The target is 2-amino-4-hydroxy-6-hydroxymethyldihydropteridine diphosphokinase, a folate biosynthesis enzyme, here from a Gammaproteobacteria bacterium. The site spans parts of its helices, strands and loops, and the binder is a helical miniprotein of 71 residues. All structures and effects on binding described here come from computation, not experiment.

Target sequence: MSTSSRHQVFLSIGSNIDAEANIRSVLIRLRDIDREMTSSRVYRSEAMGFNGPPFLNLVTGIRTGKSLQDLSSHLKAIEREHGRAEGLQKNSSRTLDIDILLYDDLAGQHSGIELPRPEIRLNAYVLRPFAELKPLLKLPGTGDTLEAMWQSFDQSSQPLIEVSVE

Starting binder: SREREEEAKRLFARLKELIEEFEAAGGDEARKRELAEEARRVLRRLEALGSPASELQKYAQFMRGIKMVLR

This is the structural model for those sequences.
Amino acid sequence: MSTSSRHQVFLSIGSNIDAEANIRSVLIRLRDIDREMTSSRVYRSEAMGFNGPPFLNLVTGIRTGKSLQDLSSHLKAIEREHGRAEGLQKNSSRTLDIDILLYDDLAGQHSGIELPRPEIRLNAYVLRPFAELKPLLKLPGTGDTLEAMWQSFDQSSQPLIEVSVE
Amino acid sequence: SREREEEAKRLFARLKELIEEFEAAGGDEARKRELAEEARRVLRRLEALGSPASELQKYAQFMRGIKMVLR
């Protein structure tokens, strides 16, 4: 069967507008891709320095036979379903962000996507939930596990609060 | 290389200028978008040059803000 051709993918999911409902909705849609989808807990962070409601973020793991390009297109369609696209001005914001963090062990620029996604190393709202989900995973080209990266991260510089989203 | 190090220095200096200009723009959303687009290009180049994560993490708040402006 095609299980040997399925790709391991990790996604960062975030929302700061109707965030709980949008996160629940997107997780349902992602289970259509992989019924065995795994998820981290959800974390809240403030949009400090910018006006806006707090963000909710999590990381998911899925396996899929889709190519990187096809998966990216599908995820963008899911974002549009949750956007405010109808007759909206050019300044309308999306209510949902889905970013591909890893696609197998690909590194570099592929189909307009940088892999591994830089936010993994730079942003607590990605690293904390990802390290929770896959503590022993090592990014392509690095010797440190995600857990080690999180332990060495200056965590107080980017505060997070675990929250429940049912 | 020394050429890459000098480019990174120039880009970090430009990034600091962009942060100041972004804050100074106040409610000028068109100006903020213009600055955010340049900042995104600068950050991508700094990453491509291999800048240390510890240096780039100092700009995490700004990185999130420009993402919000540009989405």
């Amino acid at each position: 069967m095609s299980t040997s051709s399925r790709h391991q993918v990790f996604l960062s999911i975030g929302s700061n507008i109707d965030a709980e409902a949008n996160i629940r909705s997107v997780l349902i849609r992602l289970r259509d891709i992989d019924r065995e989808m795994t998820s981290s807990r959800v974390y809240r962070s403030e949009a400090m320095g910018f006006n806006g409601p707090p963000f909710l973020n999590l990381v998911t793991g899925i396996r899929t036979g889709k190519s990187l390009q096809d998966l990216s297109s599908h995820l963008k369609a899911i974002e549009r379903e949750h956007g405010r696209a109808e007759g909206l001005q050019k300044n309308s914001s999306r209510t949902l962000d889905i970013d591909i963090l890893l696609y197998d062990d690909l590194a570099g620029q592929h189909s307009g996507i940088e892999l591994p996604r830089p936010e993994i190393r730079l942003n607590a709202y990605v690293l904390r939930p990802f390290a929770e989900l896959k503590p022993l995973l090592k990014l392509p080209g690095t010797g440190d596990t995600l857990e080690a990266m999180w332990q060495s991260f200056d965590q107080s510089s980017q505060p997070l609060i675990e929250v429940s989203v049912e | 290389s020394r050429e890459r190090e000098e480019e990174a220095k120039r880009l970090f200096a430009r990034l600091k200028e962009l942060i100041e200009e972004f804050e100074a723009a106040g409610g000028d959303e068109a100006r903020k978008r213009e600055l955010a687009e340049e900042a995104r290009r600068v950050l991508r180049r700094l990453e491509a040059l291999g800048s240390p994560a510890s240096e780039l993490q100092k700009y995490a708040q700004f990185m999130r803000g420009i993402k919000m402006v540009l989405r």

In the starting model, binder helix 3 lies against target R121, L122 and F153. Helix 4 reaches a strand surface that includes target F55, N57, D97 and D99, while helix 1 meets target F50. Each round modifies the parent sequence, meaning the best design so far.

## Round 1: A48D

With A48D in place, the target is predicted to be engaged about as well as by the parent sequence. Position 48 is in binder helix 2, and neither alanine nor aspartate makes lasting contact with the target. The new charge has no partner to attract or repel, which probably explains the indifference. Alanine stays.

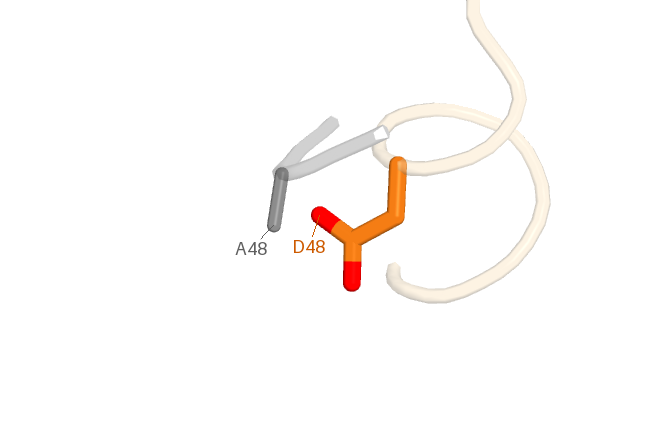
A48D, with no target residue near enough to draw; close-ups show the old side chain in gray, the new one in orange and target residues in blue. Only one of the repeated predictions is pictured each time, with dashes for its possible hydrogen bonds; only those that persist from model to model count as bonds in the text.

## Round 2: E47L

E47L appears to improve predicted binding. The helix 2 glutamate rests against target P118, with its negative charge near target E114. Leucine keeps the proline contact and removes that likely repulsion, and a hydrocarbon side chain is a natural match for a proline ring.

Other binder residues also gain contacts: R40 forms a salt bridge with target E119, R44 meets target E114, and Q61 reaches target G49. E47L joins the parent sequence.

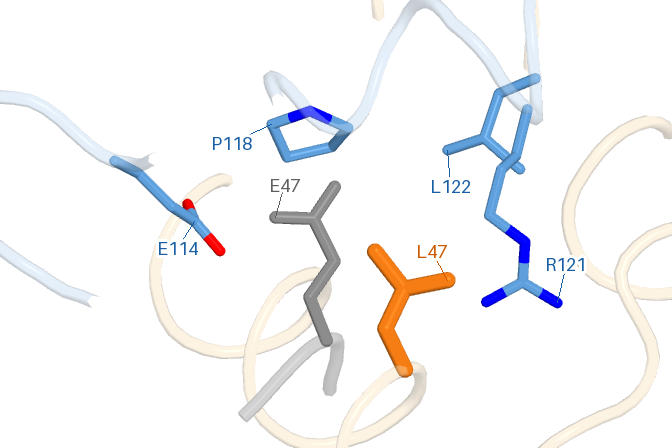
E47L with target E114, P118, R121 and L122.

## Round 3: Q57T

The sequence containing Q57T is predicted to bind more loosely. Q57, in binder helix 3, lies against target L122 and F153 while hydrogen bonding to the backbone of target R121. Threonine retains the packing but loses the hydrogen bond, presumably because its hydroxyl cannot reach as far as the glutamine amide. Binder Q61 also loses touch with target G49. Glutamine is kept.

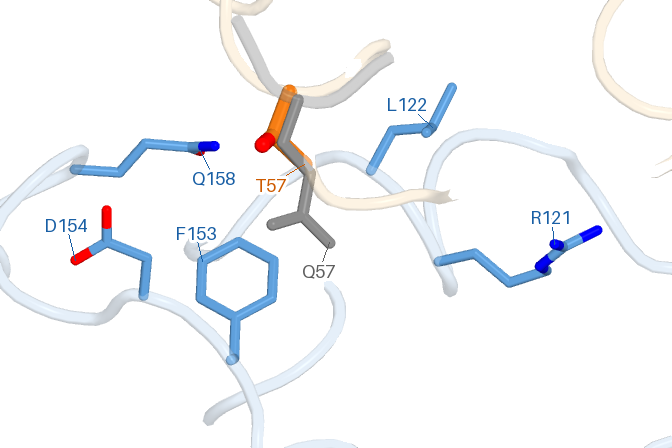
Q57T with target R121, L122, F153, D154 and Q158.

## Round 4: Q57E and R71A

With Q57E and R71A in place, modelled engagement is far worse than for the parent sequence. The complex cannot be placed reliably, so there are no new contacts to interpret.

Glutamate has the reach of glutamine but, when charged, cannot donate a hydrogen bond to a backbone carbonyl such as that of target R121. Alanine at the binder's C-terminus cannot reproduce R71's salt bridge with target D97 or its contact with target R94. Either change could contribute, and both are dropped.

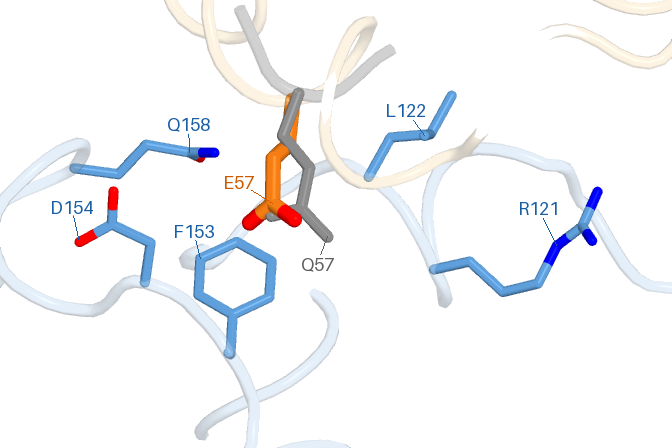
Q57E with target R121, L122, F153, D154 and Q158.

## Round 5: A53E and L56F

Together, A53E and L56F appear to impair predicted binding severely. Both sit in binder helix 3. A53 only grazes target R121 and L122, whereas glutamate lies along R121 and forms a salt bridge with it. Phenylalanine at 56 contacts target L122, as leucine does.

Elsewhere, the backbone of binder Q57 gains a hydrogen bond to target Q158, but binder R40 leaves target R117 and E119, and binder Q61 leaves target G49. The larger side chains may disturb how the helix sits, though their effects cannot be separated. A new salt bridge is evidently no guarantee of progress, and neither substitution is kept.

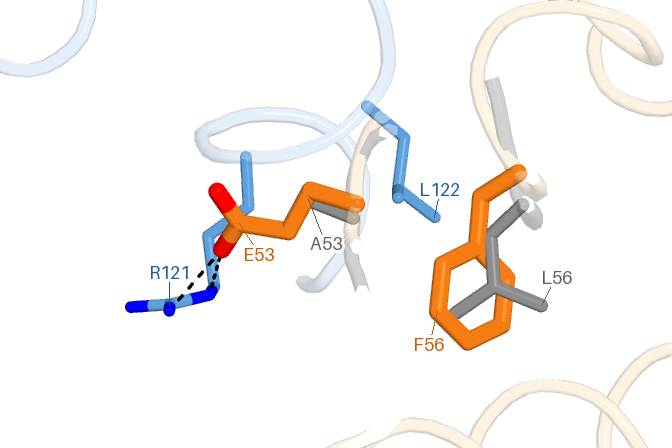
A53E and L56F with target R121 and L122.

## Round 6: A53I

The sequence containing A53I is expected to bind about as tightly as the parent sequence. Isoleucine turns alanine's glancing contact into real packing against target R121 and L122. Binder L47 also reaches target L122, while binder R40 loses its salt bridge to target E119, so gains and losses may cancel. Position 53 can accommodate more bulk, but this does not reveal whether glutamate or phenylalanine causes the drop in round 5. Alanine stays.

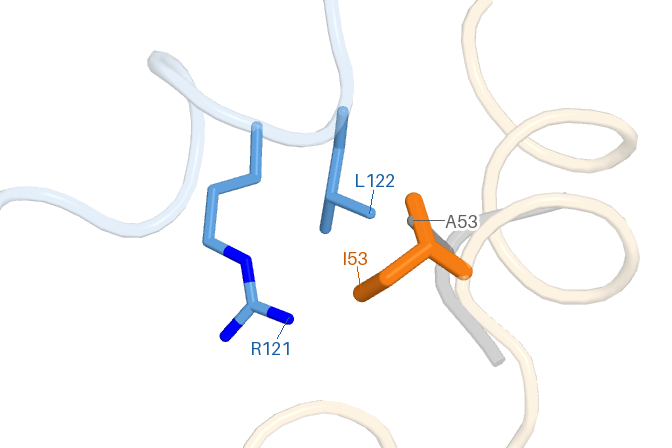
A53I with target R121 and L122.

## Round 7: A60V

With A60V in place, the target is predicted to be engaged less well. Position 60 is in the loop between binder helices 3 and 4, and both side chains touch target Q158. Binder L47 gains target L122 and the binder Q57 backbone bonds to target Q158, while binder R40 moves away from target R117 and E119. These exchanges do not clearly explain the result, although a branched side chain may fit this short connection poorly. Alanine is retained.

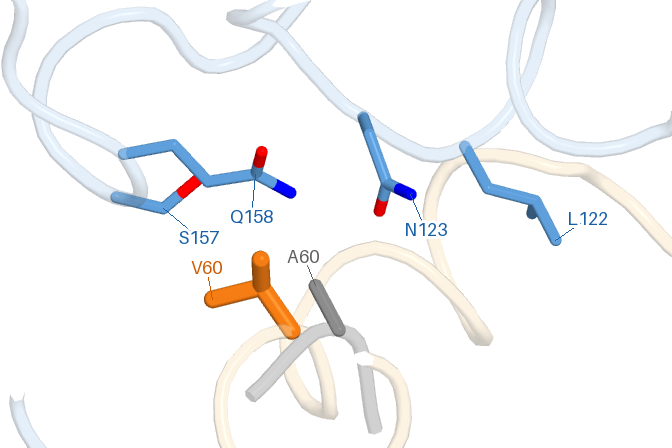
A60V with target L122, N123, S157 and Q158.

## Round 8: R40E

R40E appears to weaken binding in the model. The helix 2 arginine pairs with target E119 while sitting near the positive target R117. Reversing the charge does not create a pairing with R117, and the glutamate holds no contact at all. Binder R44 also loses packing with target E114, binder K67 loses a salt bridge to target D97, and binder R71 approaches target R117.

Since round 6 gives up the E119 bridge without a net cost, the wider disruption or the added negative charge may matter more than that bridge. Arginine stays.

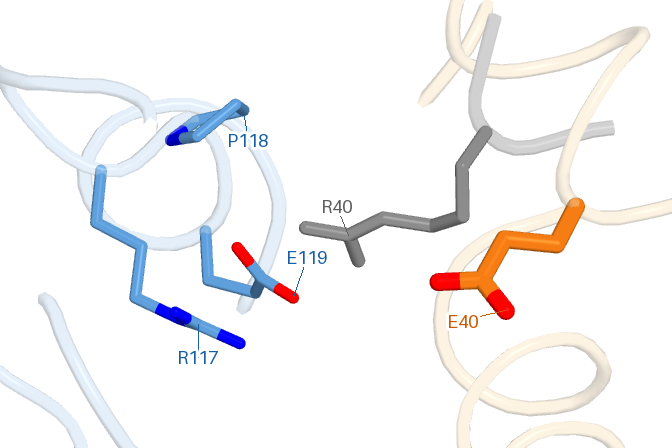
R40E with target R117, P118 and E119.

## Round 9: Q61L

The sequence containing Q61L has looser predicted binding. Q61, in the binder loop before helix 4, lies against target M48 and G49. Leucine keeps only the methionine contact. Although a hydrophobic side chain looks reasonable beside methionine, this loop also presents polar backbone, which leucine may suit less well than an amide does. The substitution is not kept.

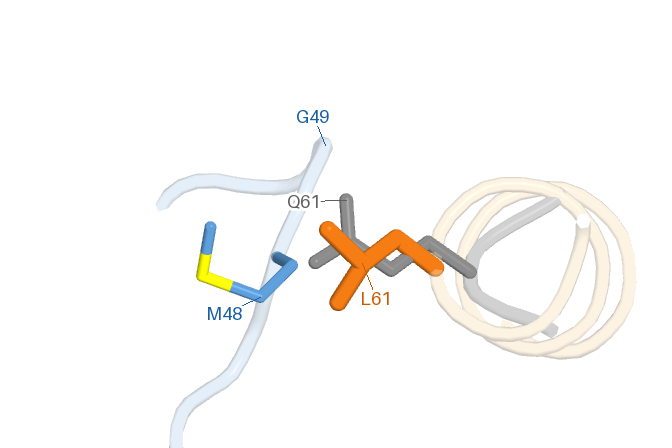
Q61L with target M48 and G49.

## Round 10: R4K and Q61N

With R4K and Q61N in place, computed engagement is about equal to that of the parent sequence. Position 4, in binder helix 1, stays clear of the target with either side chain. Asparagine at 61 touches target M48 and loses target G49, just as leucine does.

Losing G49 therefore seems insufficient to explain round 9. Retaining a polar group may be the difference, assuming R4K contributes little. Neither change is carried forward.

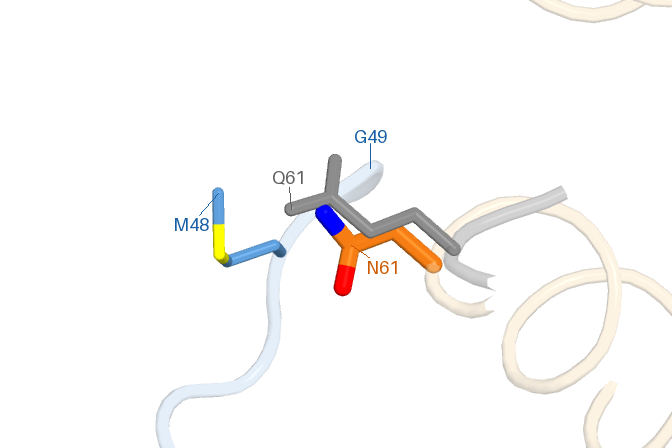
Q61N with target M48 and G49.

## Round 11: R44N

R44N appears to strengthen predicted binding. In binder helix 2, R44 lies against target E114 and forms a salt bridge with it. Asparagine keeps the contact but gives up the charge pairing, so the contacts do not explain the gain. Exposed salt bridges can be worth little once the cost of displacing water and restraining a long side chain is paid, which may apply here. R44N joins E47L in the parent sequence.

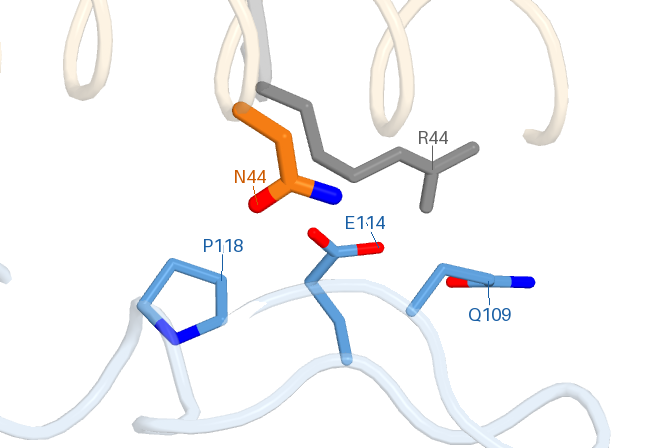
R44N with target Q109, E114 and P118.

## Round 12: L49V

The sequence containing L49V is predicted to bind with essentially unchanged tightness. Neither residue at this helix 2 position has a persistent contact with the target, so shortening the side chain takes nothing obvious from the interface. Leucine remains.

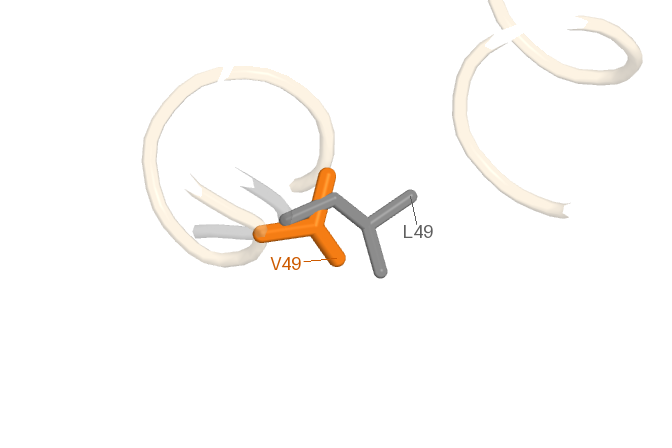
L49V, with no target residue near enough to draw.

## Round 13: K67N

With K67N in place, the target is modelled as engaged about as well as before. The helix 4 lysine forms salt bridges with target D97 and D99 but also lies near the positive target R117. Asparagine gives up both the attraction and the likely repulsion, and hydrogen bonds to target E119 instead. The trade seems roughly even on this patch of mixed charge. Lysine is kept.

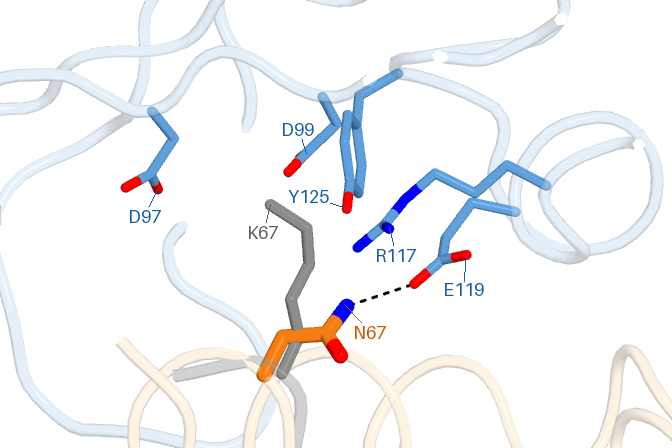
K67N with target D97, D99, R117, E119 and Y125.

## Round 14: R64Y

R64Y appears to impair computed binding greatly. R64, in binder helix 4, hydrogen bonds to target S45 and N57 and lies among target F50, F55 and Y125. Tyrosine preserves the contacts with N57, F55 and Y125 but loses S45 and F50.

The binder also repositions. Its N44 moves from target E114 to P118, its M63 leaves target L122, and its Q57 gains hydrogen bonds to target D154 and Q158. Arginine probably suits this pocket because its flexible chain delivers a flat, charged group that can lie against aromatic rings while donating hydrogen bonds in several directions. It stays.

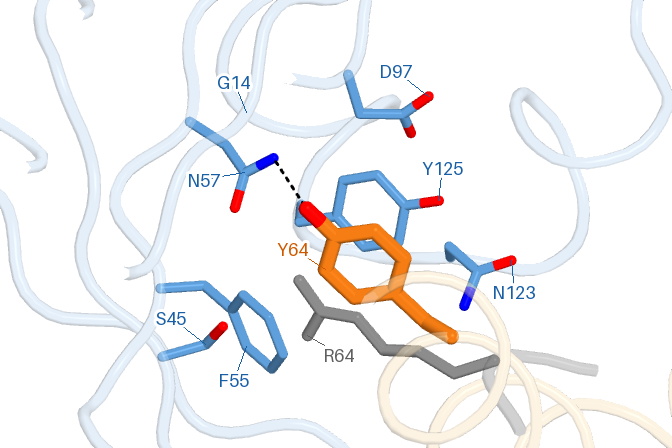
R64Y with target G14, S45, F55, N57, D97, N123 and Y125.

## Round 15: Q61Y and L70N

The sequence containing Q61Y and L70N is predicted to bind more tightly. In the current parent sequence, Q61 contacts just target M48, and tyrosine does likewise, offering a broad ring while retaining a polar group. Near the binder's C-terminus, L70 has no lasting contact, whereas asparagine brushes the polar target loop from K90 to S93.

The binder settles into a different position. Its F22 now lies against target G49 and F50, and its E29 hydrogen bonds to target N51. In exchange, binder N44 loses target E114, binder R64 loses target F50, and binder R71 loses its bridge to target D97. The benefit may come from this new fit, and neither substitution can be credited alone. Both enter the parent sequence.

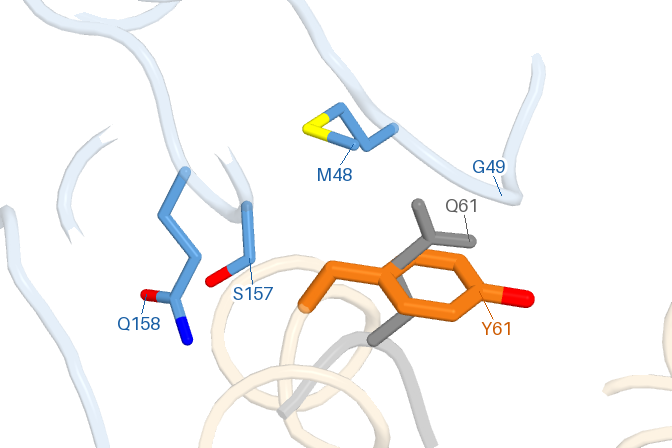
Q61Y with target M48, G49, S157 and Q158.

## Round 16: E37R and S54K

With E37R and S54K in place, predicted engagement is about the same as for the parent sequence. Position 37, in binder helix 2, stays out of contact whichever charge it carries. In helix 3, S54 skims target S152, and lysine skims both S152 and D154 without forming a salt bridge. Both positions seem too peripheral to matter much, and neither change is kept.

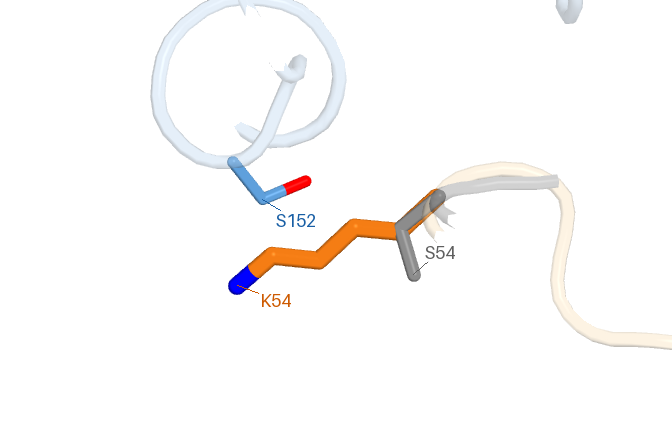
S54K with target S152.

## What the predictions favor

The best design comes from round 15 and carries R44N, E47L, Q61Y and L70N. Its predicted binding is far better than that of the starting binder, and its interface is modelled with confidence.

Final binder: SREREEEAKRLFARLKELIEEFEAAGGDEARKRELAEEARRVLNRLLALGSPASELQKYAYFMRGIKMVNR

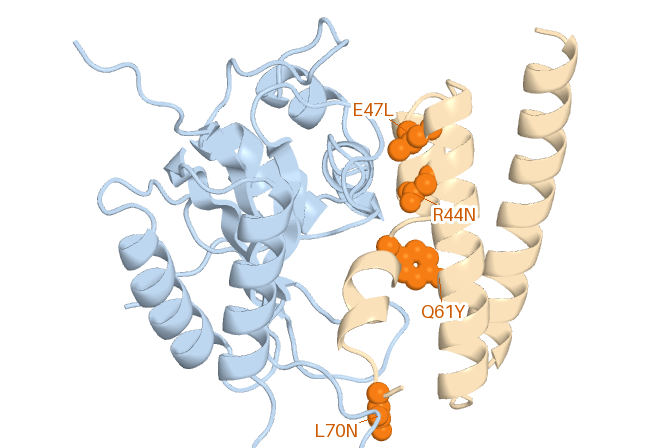
The final complex, with the target in pale blue, the binder in pale orange and side chains that differ from the start as orange spheres.

The predictions favor hydrophobic cover over target P118 and L122, supplied by binder L47, L56 and M63. Beside this patch, binder position 57 is best served by glutamine, which combines packing with hydrogen bonds to the target backbone. Binder position 64 favors arginine, which bonds to target S45, N57 and the E46 backbone amid target F55 and Y125.

The target loop from M48 to N51 is met by binder F22 and Y61, with hydrogen bonds from binder E29 and K32. The tyrosine is supported only in combination with N70. Salt bridges are a less dependable guide: binder position 44 does better with asparagine, and position 67 does equally well with lysine or asparagine.

In the binder, the predictions argue against glutamate at 40 or 47, threonine at 57, valine at 60, leucine at 61 and especially tyrosine at 64. The pairs Q57E with R71A and A53E with L56F are also strongly disfavored.